# Minibinder variants against elongation factor Ts

An arginine, set in a loop with an isoleucine and a proline, marks one edge of a binding site on elongation factor Ts from the Patescibacteria group. The site continues across a helix to neighboring strands, and an 87-residue minibinder meets it mainly with a β-sheet. All structures and binding outcomes described here are computed, not measured.

Target sequence: MTGRVYAYVHNGGQVGAMIAVMSETDFAAKSAEFEVLCKELCLQIASMNPKNIKALLKQAYIRDPKKTIAELIQEYSARFKEKIVVRALERFAVK

Starting binder: MIIVEADDVRIVLNVDEDEGELTATIFDGDDEPDIYIFKGISSKKVDVSFEKRDGKTYAIVKTEDGDVYEFEVSKAKPSGDPKVYVQ

Predicted complex (target, then binder):
């Protein structure tokens, strides 16, 4: 598998997150839609401080709480027709 | 996760007892939400209300042990009672 790293820092510089997300192809990993997914996952991590990947996947998606993060990822996986897996996450906060 | 909704504003609250951290994420119609972080939280039970001051609307978060956290809801003005959800 391949993938990308994505980092998000909120405009105020007080909280941010970094994520590594795996895909089957570089075409998926380099796409704008994949970048949107990575940014939304980082926003979720910054906001909800999941302790690990398993916890992240079980969280309600803060932008649309009717679905879980796992379900969000599955929606993107279906669009790409590729397996998408979160490999690593980190959250940073200064306060 | 505590979700507070009023009109077109959603506030998502996360209380992390281990780190003593309250995180508030505010969706007010913009794509980029506002995020506030407060330290020193000793209770995971909170009550949320709204207060108008100086022509602005503030969200007021009160903990069970009496601490109060405030942040501006700068682009939206809730009318009516907020809806609160607990995950």
């Amino acid at each position: 598998m391949t993938g990308r790293v994505y980092a998000y820092v909120h405009n105020g510089g007080q909280v941010g997150a970094m994520i590594a997300v795996m895909s089957e192809t570089d075409f998926a990993a380099k796409s704008a839609e994949f970048e949107v997914l990575c940014k939304e996952l980082c926003l979720q991590i910054a906001s909800m401080n999941p302790k690990n990947i398993k916890a992240l996947l079980k969280q309600a998606y803060i932008r649309d709480p009717k679905k879980t993060i796992a379900e969000l990822i599955q929606e993107y996986s279906a669009r790409f027709k590729e397996k998408i897996v979160v490999r690593a996450l980190e959250r940073f906060a200064v306060k | 996760m505590i979700i507070v909704e009023a009109d077109d504003v959603r506030i998502v609250l996360n209380v992390d007892e281990d780190e003593g951290e309250l995180t508030a994420t505010i969706f007010d119609g913009d794509d980029e939400p506002d995020i506030y972080i407060f330290k020193g939280i000793s209770s995971k039970k909170v009550d949320v209300s709204f207060e108008k001051r100086d022509g602005k609307t503030y969200a007021i978060v009160k903990t069970e042990d009496g601490d109060v956290y405030e942040f501006e809801v700068s682009k939206a003005k809730p009318s009516g009672d907020p809806k609160v959800y607990v995950q």

Each variant carries mutations in the binder and is compared with the parent, the best design up to that point.

## 1. Asp34Asn

Asp34, in a binder loop, only grazes target His10. The variant is predicted to bind neither more strongly nor more weakly than the parent, which is kept. Asn34 makes the same marginal contact, suggesting that the charge matters little here.

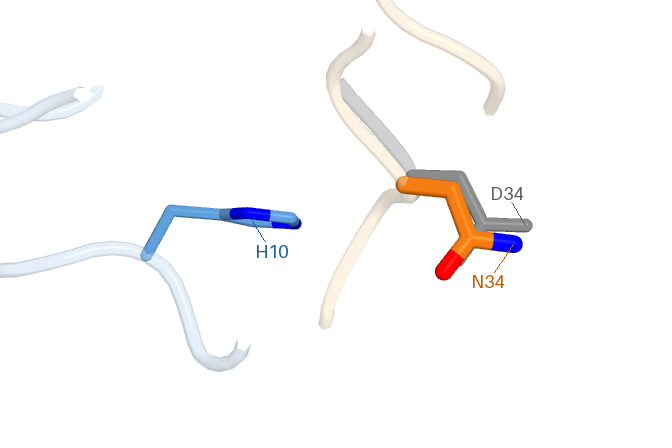
Asp34Asn beside target His10, with the old side chain gray, the new one orange and target residues blue. Here and below, any dashes link polar atoms that lie close in one sampled model; the text counts only contacts that most of the models share.

## 2. Asp31Ser and Asp34Ala

Loop residue Asp31 hydrogen-bonds through its backbone to target Arg63, while Asp34 skims target His10. Predicted binding parallels that of the parent, which stays. Both replacements touch those partners lightly, and binder Pro33 loses its backbone bond to target His10. Neither aspartate appears essential.

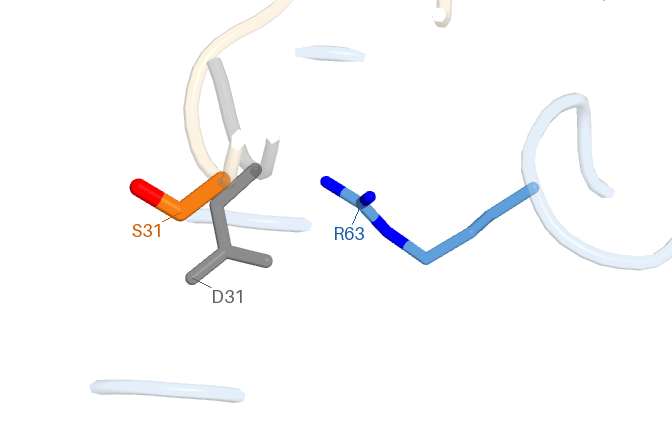
Asp31Ser with target Arg63.

## 3. Glu19Thr and Ile37Ala

Loop residue Glu19 hydrogen-bonds to target Asn49, and Ile37, on the fourth strand, rests against target Val15. Computed affinity holds steady, and neither mutation is retained. Thr19 has no lasting contact, and Ala37 brushes target Gln14 and Val15. A new salt bridge from binder Asp18 to target Lys51 may offset losses at target Tyr8 and Lys95.

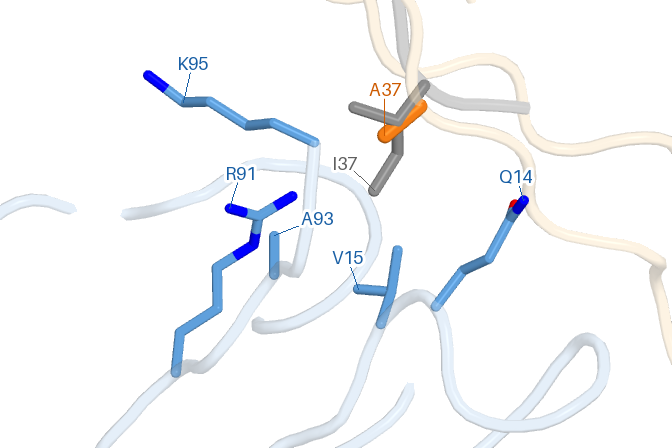
Ile37Ala with target Gln14, Val15, Arg91, Ala93 and Lys95.

## 4. Ile37Ala

Ile37, which packs against target Val15, is now mutated alone. This variant is the stronger predicted binder and becomes the parent. Ala37 lies loosely near target Val15, Arg91, Ala93 and Lys95, while distant binder Gln87 gains a hydrogen bond to the target Pro65 backbone. The benefit may come from a small shift in docking, and Glu19Thr apparently cancels it in variant 3.

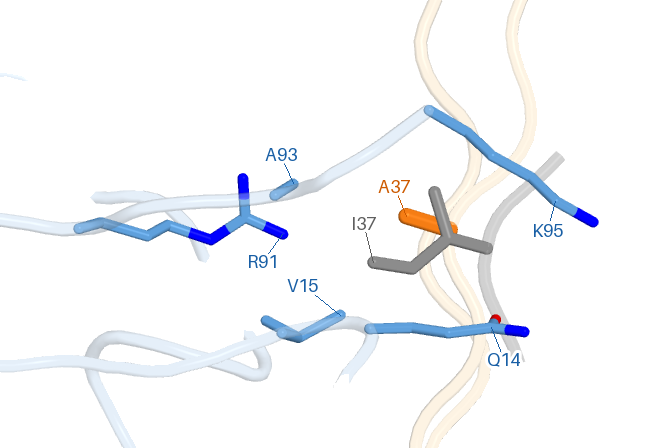
Ile37Ala with target Val15 and nearby Gln14, Arg91, Ala93 and Lys95.

## 5. Phe27Leu

Phe27, on the third strand, lightly touches target Ile62 and Arg63. The variant underperforms the parent in predicted binding and is set aside. Leu27 packs against target Ile62, but binder Gln87 leaves target Pro65, and binder Glu32 loses its salt bridge to target Lys39. These remote losses may outweigh the local fit.

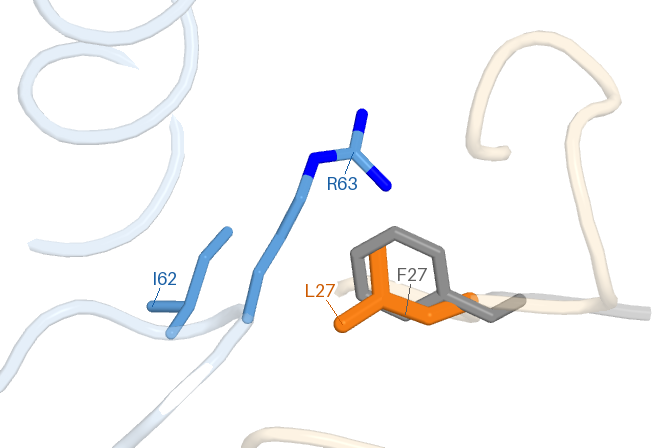
Phe27Leu with target Ile62 and Arg63.

## 6. Phe27Ile and Glu32Phe

Phe27 skims target Ile62 and Arg63, while loop residue Glu32 hydrogen-bonds to target Tyr8 and pairs with target Lys39. Modeled affinity goes down, so the parent stands. Ile27 meets target Ile62, and Phe32 lies against both former partners without polar bonds. Hydrogen bonds from binder Asp31 and Gln87 also disappear, and the cost cannot be assigned to either mutation.

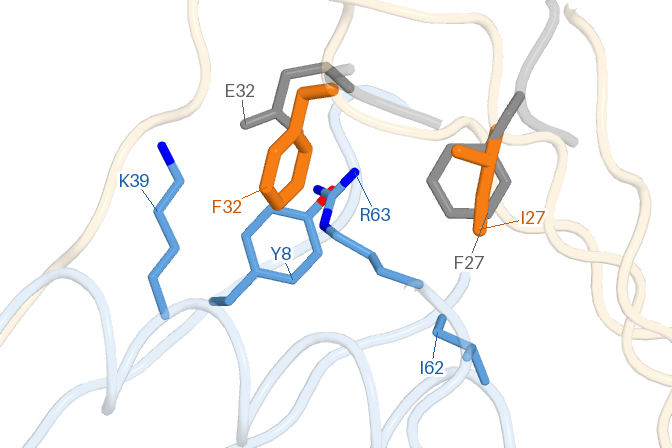
Phe27Ile and Glu32Phe with target Tyr8, Lys39, Ile62 and Arg63.

## 7. Ile3Val and Arg10Lys

Ile3 and Arg10, on the first and second strands, both contact target Pro65, and Arg10 hydrogen-bonds to the backbone of target Ile62 and Arg63. The variant is expected to be neither stronger nor weaker, and the parent is unchanged. Contact with the proline thins, but Lys10 keeps the backbone bonds, probably because it too is a long, positively charged donor.

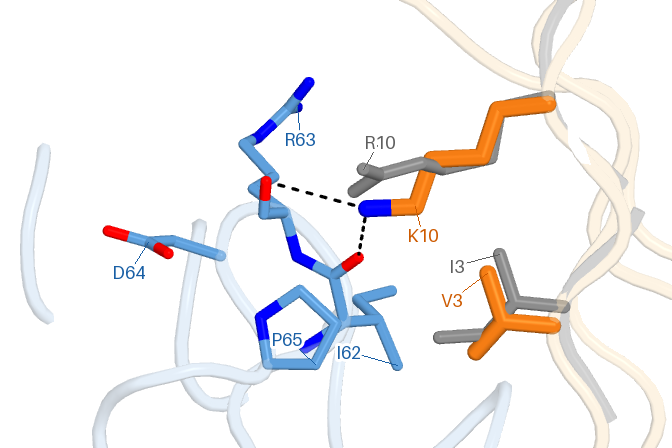
Ile3Val and Arg10Lys with target Ile62, Arg63, Asp64 and Pro65.

## 8. Glu32Asn

Glu32 forms a hydrogen bond with target Tyr8 and a salt bridge with target Lys39. The variant's predicted binding matches the parent's, and it is not carried forward. Asn32 finds no stable partner. The glutamate's interactions may yield little net benefit, as is common for polar pairs competing with water.

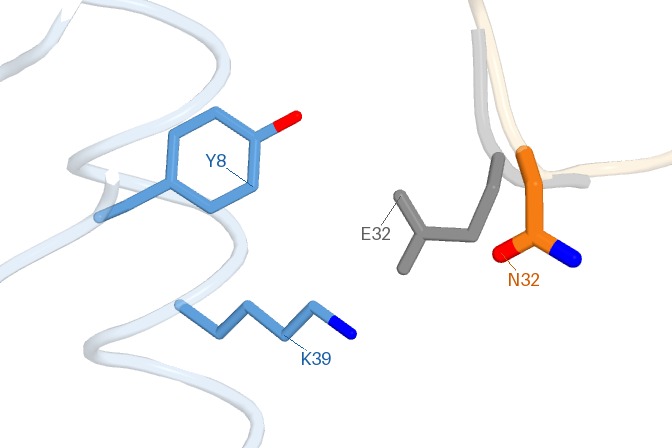
Glu32Asn with target Tyr8 and Lys39.

## 9. Asp16Gly

Asp16, on the second strand, hydrogen-bonds to target Asn49. Computed affinity falls, and the mutation is dropped. Gly16 makes no lasting target contact. The missing bond is a likely cause, although glycine may also loosen the strand.

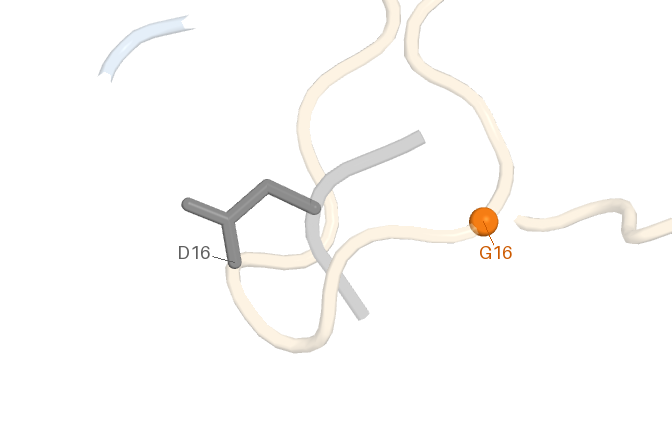
Asp16Gly, with the old binder laid onto the new pose and no target residue close enough to be drawn.

## 10. Glu21Leu and Glu32Asp

Glu21, on the third strand, hydrogen-bonds to target Asn49 and pairs with target Arg91, while Glu32 engages target Tyr8 and Lys39. This variant is the weaker predicted binder, so the parent remains. Leu21 only grazes the arginine, and Asp32 keeps the salt bridge but loses the tyrosine. A hydrophobic side chain may suit the polar surroundings of position 21 poorly.

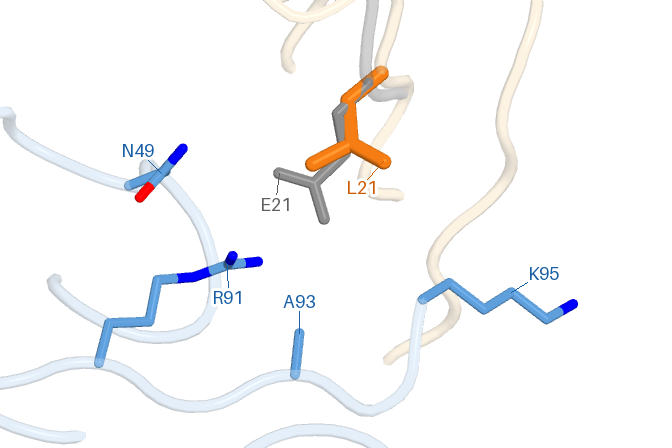
Glu21Leu with target Asn49, Arg91, Ala93 and Lys95.

## 11. Glu21Thr and Glu32Asp

The same glutamates are mutated, Glu21 facing target Asn49 and Arg91, and Glu32 facing target Tyr8 and Lys39. Modeled binding parallels that of the parent, which is retained. Asp32 behaves as before, and Thr21 has no steady contact. The penalty in variant 10 therefore seems to arise from leucine itself more than from losing the Glu21 salt bridge.

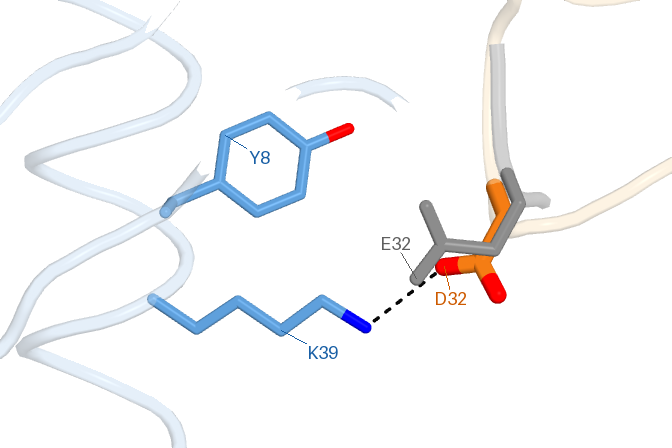
Glu32Asp with target Tyr8 and Lys39.

## 12. Tyr36Gly and Gln87Met

Tyr36, on the fourth strand, brushes target Gln14, and C-terminal Gln87 lies against target Pro65 and hydrogen-bonds to its backbone. Predicted affinity goes down, and both mutations are discarded. Gly36 loses contact, and Met87 keeps only the packing. Either the lost bond or a strand weakened by glycine could be responsible.

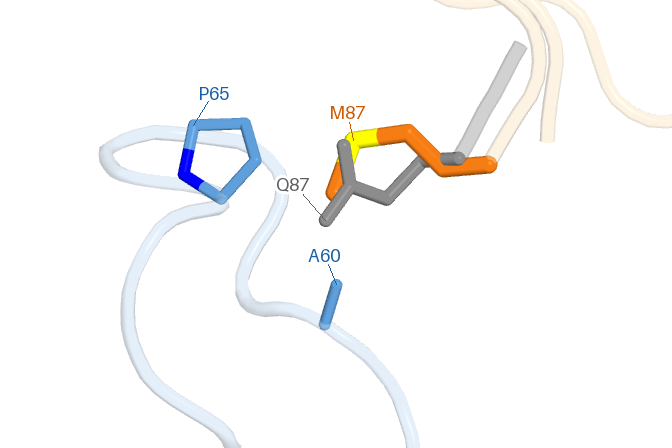
Gln87Met with target Ala60 and Pro65.

## 13. Glu32Asn and Ile35Val

Glu32 binds target Tyr8 and Lys39. Ile35, on the fourth strand, packs against target His10 and Val15 and makes a backbone hydrogen bond to the histidine. The variant is predicted to be the stronger binder and becomes the parent.

Asn32 only skims target Lys39, while Val35 gives up the backbone bond but extends its packing to target Ala46. Because Glu32Asn alone is neutral, the gain probably depends on valine, whose smaller size may let the sheet settle nearer the target helix.

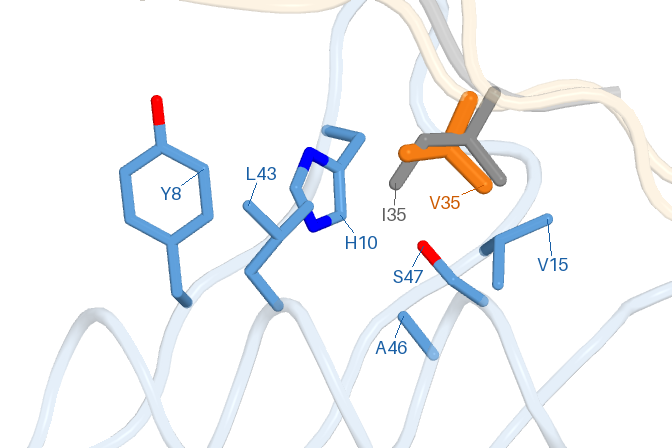
Ile35Val with target Tyr8, His10, Val15, Leu43, Ala46 and Ser47.

## 14. Glu19Lys and Val35Ile

Glu19 now lightly touches target Asn49 and Lys51, and Val35 contacts target His10, Val15 and Ala46. Computed binding underperforms that of the parent, which stays. Lys19 grazes target Asn49, and Ile35 regains its backbone bond but loses target Ala46. This fits a preference for valine, although placing a positive charge near target Lys51 could also contribute.

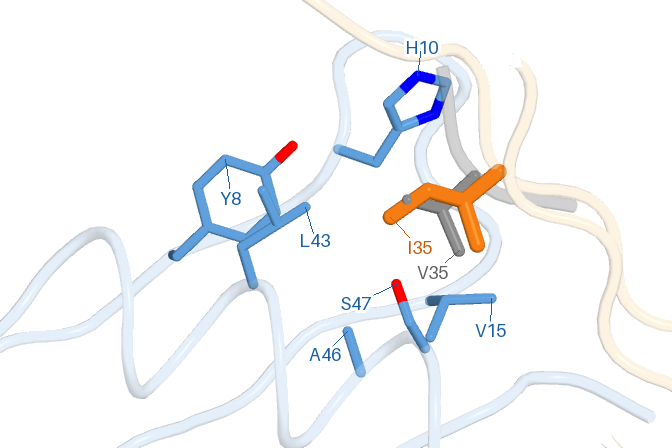
Val35Ile with target Tyr8, His10, Val15, Leu43, Ala46 and Ser47.

## 15. Glu19Tyr and Glu21Ser

Glu19 sits loosely by target Asn49 and Lys51, and Glu21 pairs with target Arg91. Expected affinity declines, leaving the parent in place. Tyr19 brushes the asparagine, and Ser21 has no steady partner. Since threonine is tolerated at position 21, the lost salt bridge alone is an unlikely explanation, but removing both acids near basic target residues may matter.

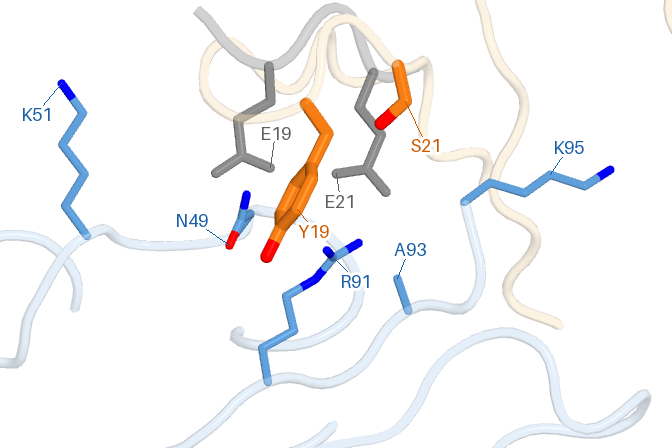
Glu19Tyr and Glu21Ser with target Asn49, Lys51, Arg91, Ala93 and Lys95.

## 16. Phe27Leu and Ala37Ile

Phe27 now rests against target Arg63, and Ala37 grazes target Val15, Arg91 and Lys95. This variant is the stronger binder in the prediction and becomes the parent. Leu27 contacts both target Ile62 and Arg63, and Ile37 restores packing with target Val15. Binder Asn32 gains a hydrogen bond to target Tyr8, and the binder Asp31 backbone switches from target Arg63 to Lys39.

Variants 4 and 5 favor the opposite choices at these positions. The effects thus appear to depend on each other or on Asn32 and Val35, and neither mutation can take sole credit.

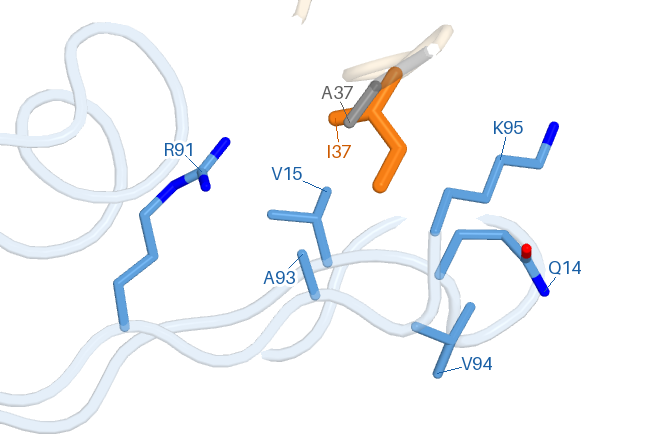
Ala37Ile with target Gln14, Val15, Arg91, Ala93, Val94 and Lys95.

## 17. Leu27Asn and Pro33Val

Leu27 packs against target Ile62 and Arg63. Loop residue Pro33 lies on target Leu43 and makes a backbone hydrogen bond to target His10. Predicted binding falls far below that of the parent, which is kept.

Asn27 hydrogen-bonds to target Arg63 but leaves Ile62, and Val33 keeps only the leucine contact. Binder Arg10, Thr23 and Asp31 also lose hydrogen bonds. Lost hydrophobic packing, a more flexible loop, or both could explain so broad a disturbance.

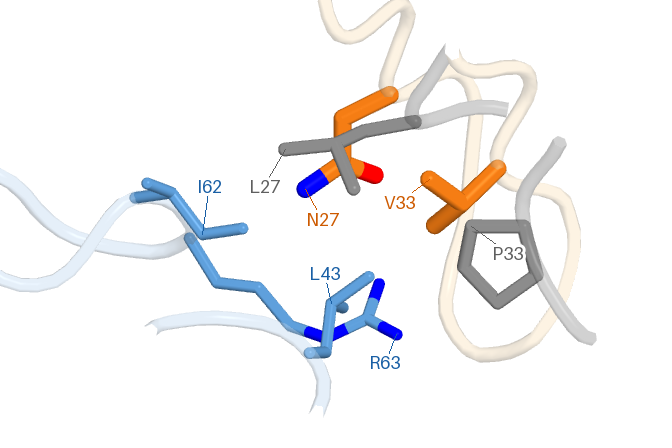
Leu27Asn and Pro33Val with target Leu43, Ile62 and Arg63.

## 18. Arg10Tyr and Asn14His

On the second strand, Arg10 bonds to the backbone of target Ile62 and Arg63, and Asn14 lies against target Met48. Modeled affinity goes down, and the parent stands. His14 adds a hydrogen bond to the methionine's backbone, but Tyr10 has no stable contact, and binder Thr23 loses its bond to target Arg91. The missing arginine bonds are the likelier cause, though the mutations are not tested separately.

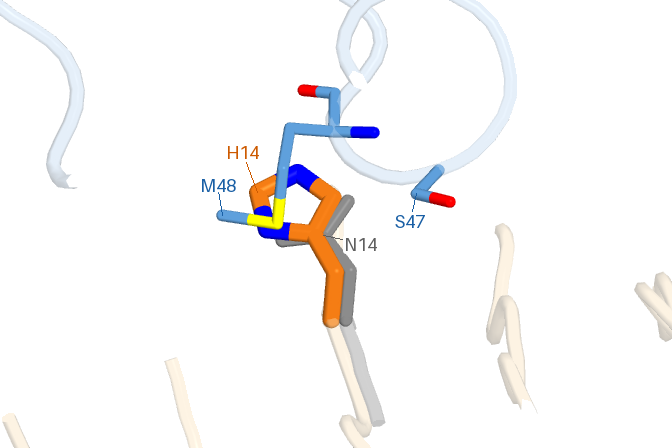
Asn14His with target Ser47 and Met48.

## The final design

Variant 16 is the best design overall, with a confidently modeled interface and predicted binding far better than the starting design's. It carries Phe27Leu, Glu32Asn and Ile35Val, with position 37 back at isoleucine.

Final binder: MIIVEADDVRIVLNVDEDEGELTATILDGDDNPDVYIFKGISSKKVDVSFEKRDGKTYAIVKTEDGDVYEFEVSKAKPSGDPKVYVQ

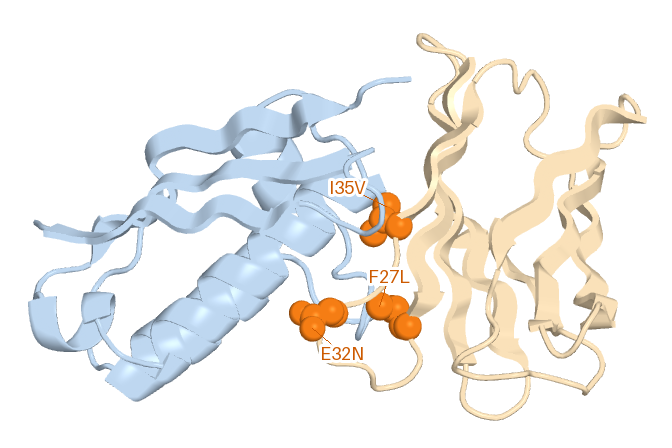
The final complex, with the target pale blue, the binder pale orange and side chains that differ from the start as orange spheres.

## What the target asks of a binder

The predictions favor aliphatic side chains along the binder's sheet: valine at 35 against target His10 and Val15, together with leucine at 27 against target Ile62 and Arg63 and isoleucine at 37 beside target Val15. The last two preferences depend on context. Binder Met1, Ile3, Val12 and Pro33 add packing against target Met48, Pro65, Ile62 and Leu43, respectively.

Among polar contacts, the models favor arginine or lysine at binder position 10 for the backbone of target Ile62 and Arg63, and aspartate at 16 for target Asn49. Binder Thr23 and Thr25 bond to target Arg91 and Ser47 but are never varied. Binder position 32 accepts asparagine or an acid, and position 34 is permissive.

The predictions argue against glycine at binder position 16 and leucine at 21. With less certainty, because the mutations come in pairs, they also disfavor tyrosine at 10, replacing both acids at 19 and 21, and combining glycine at 36 with methionine at 87. The clearest combination to avoid is asparagine at 27 with valine in place of Pro33.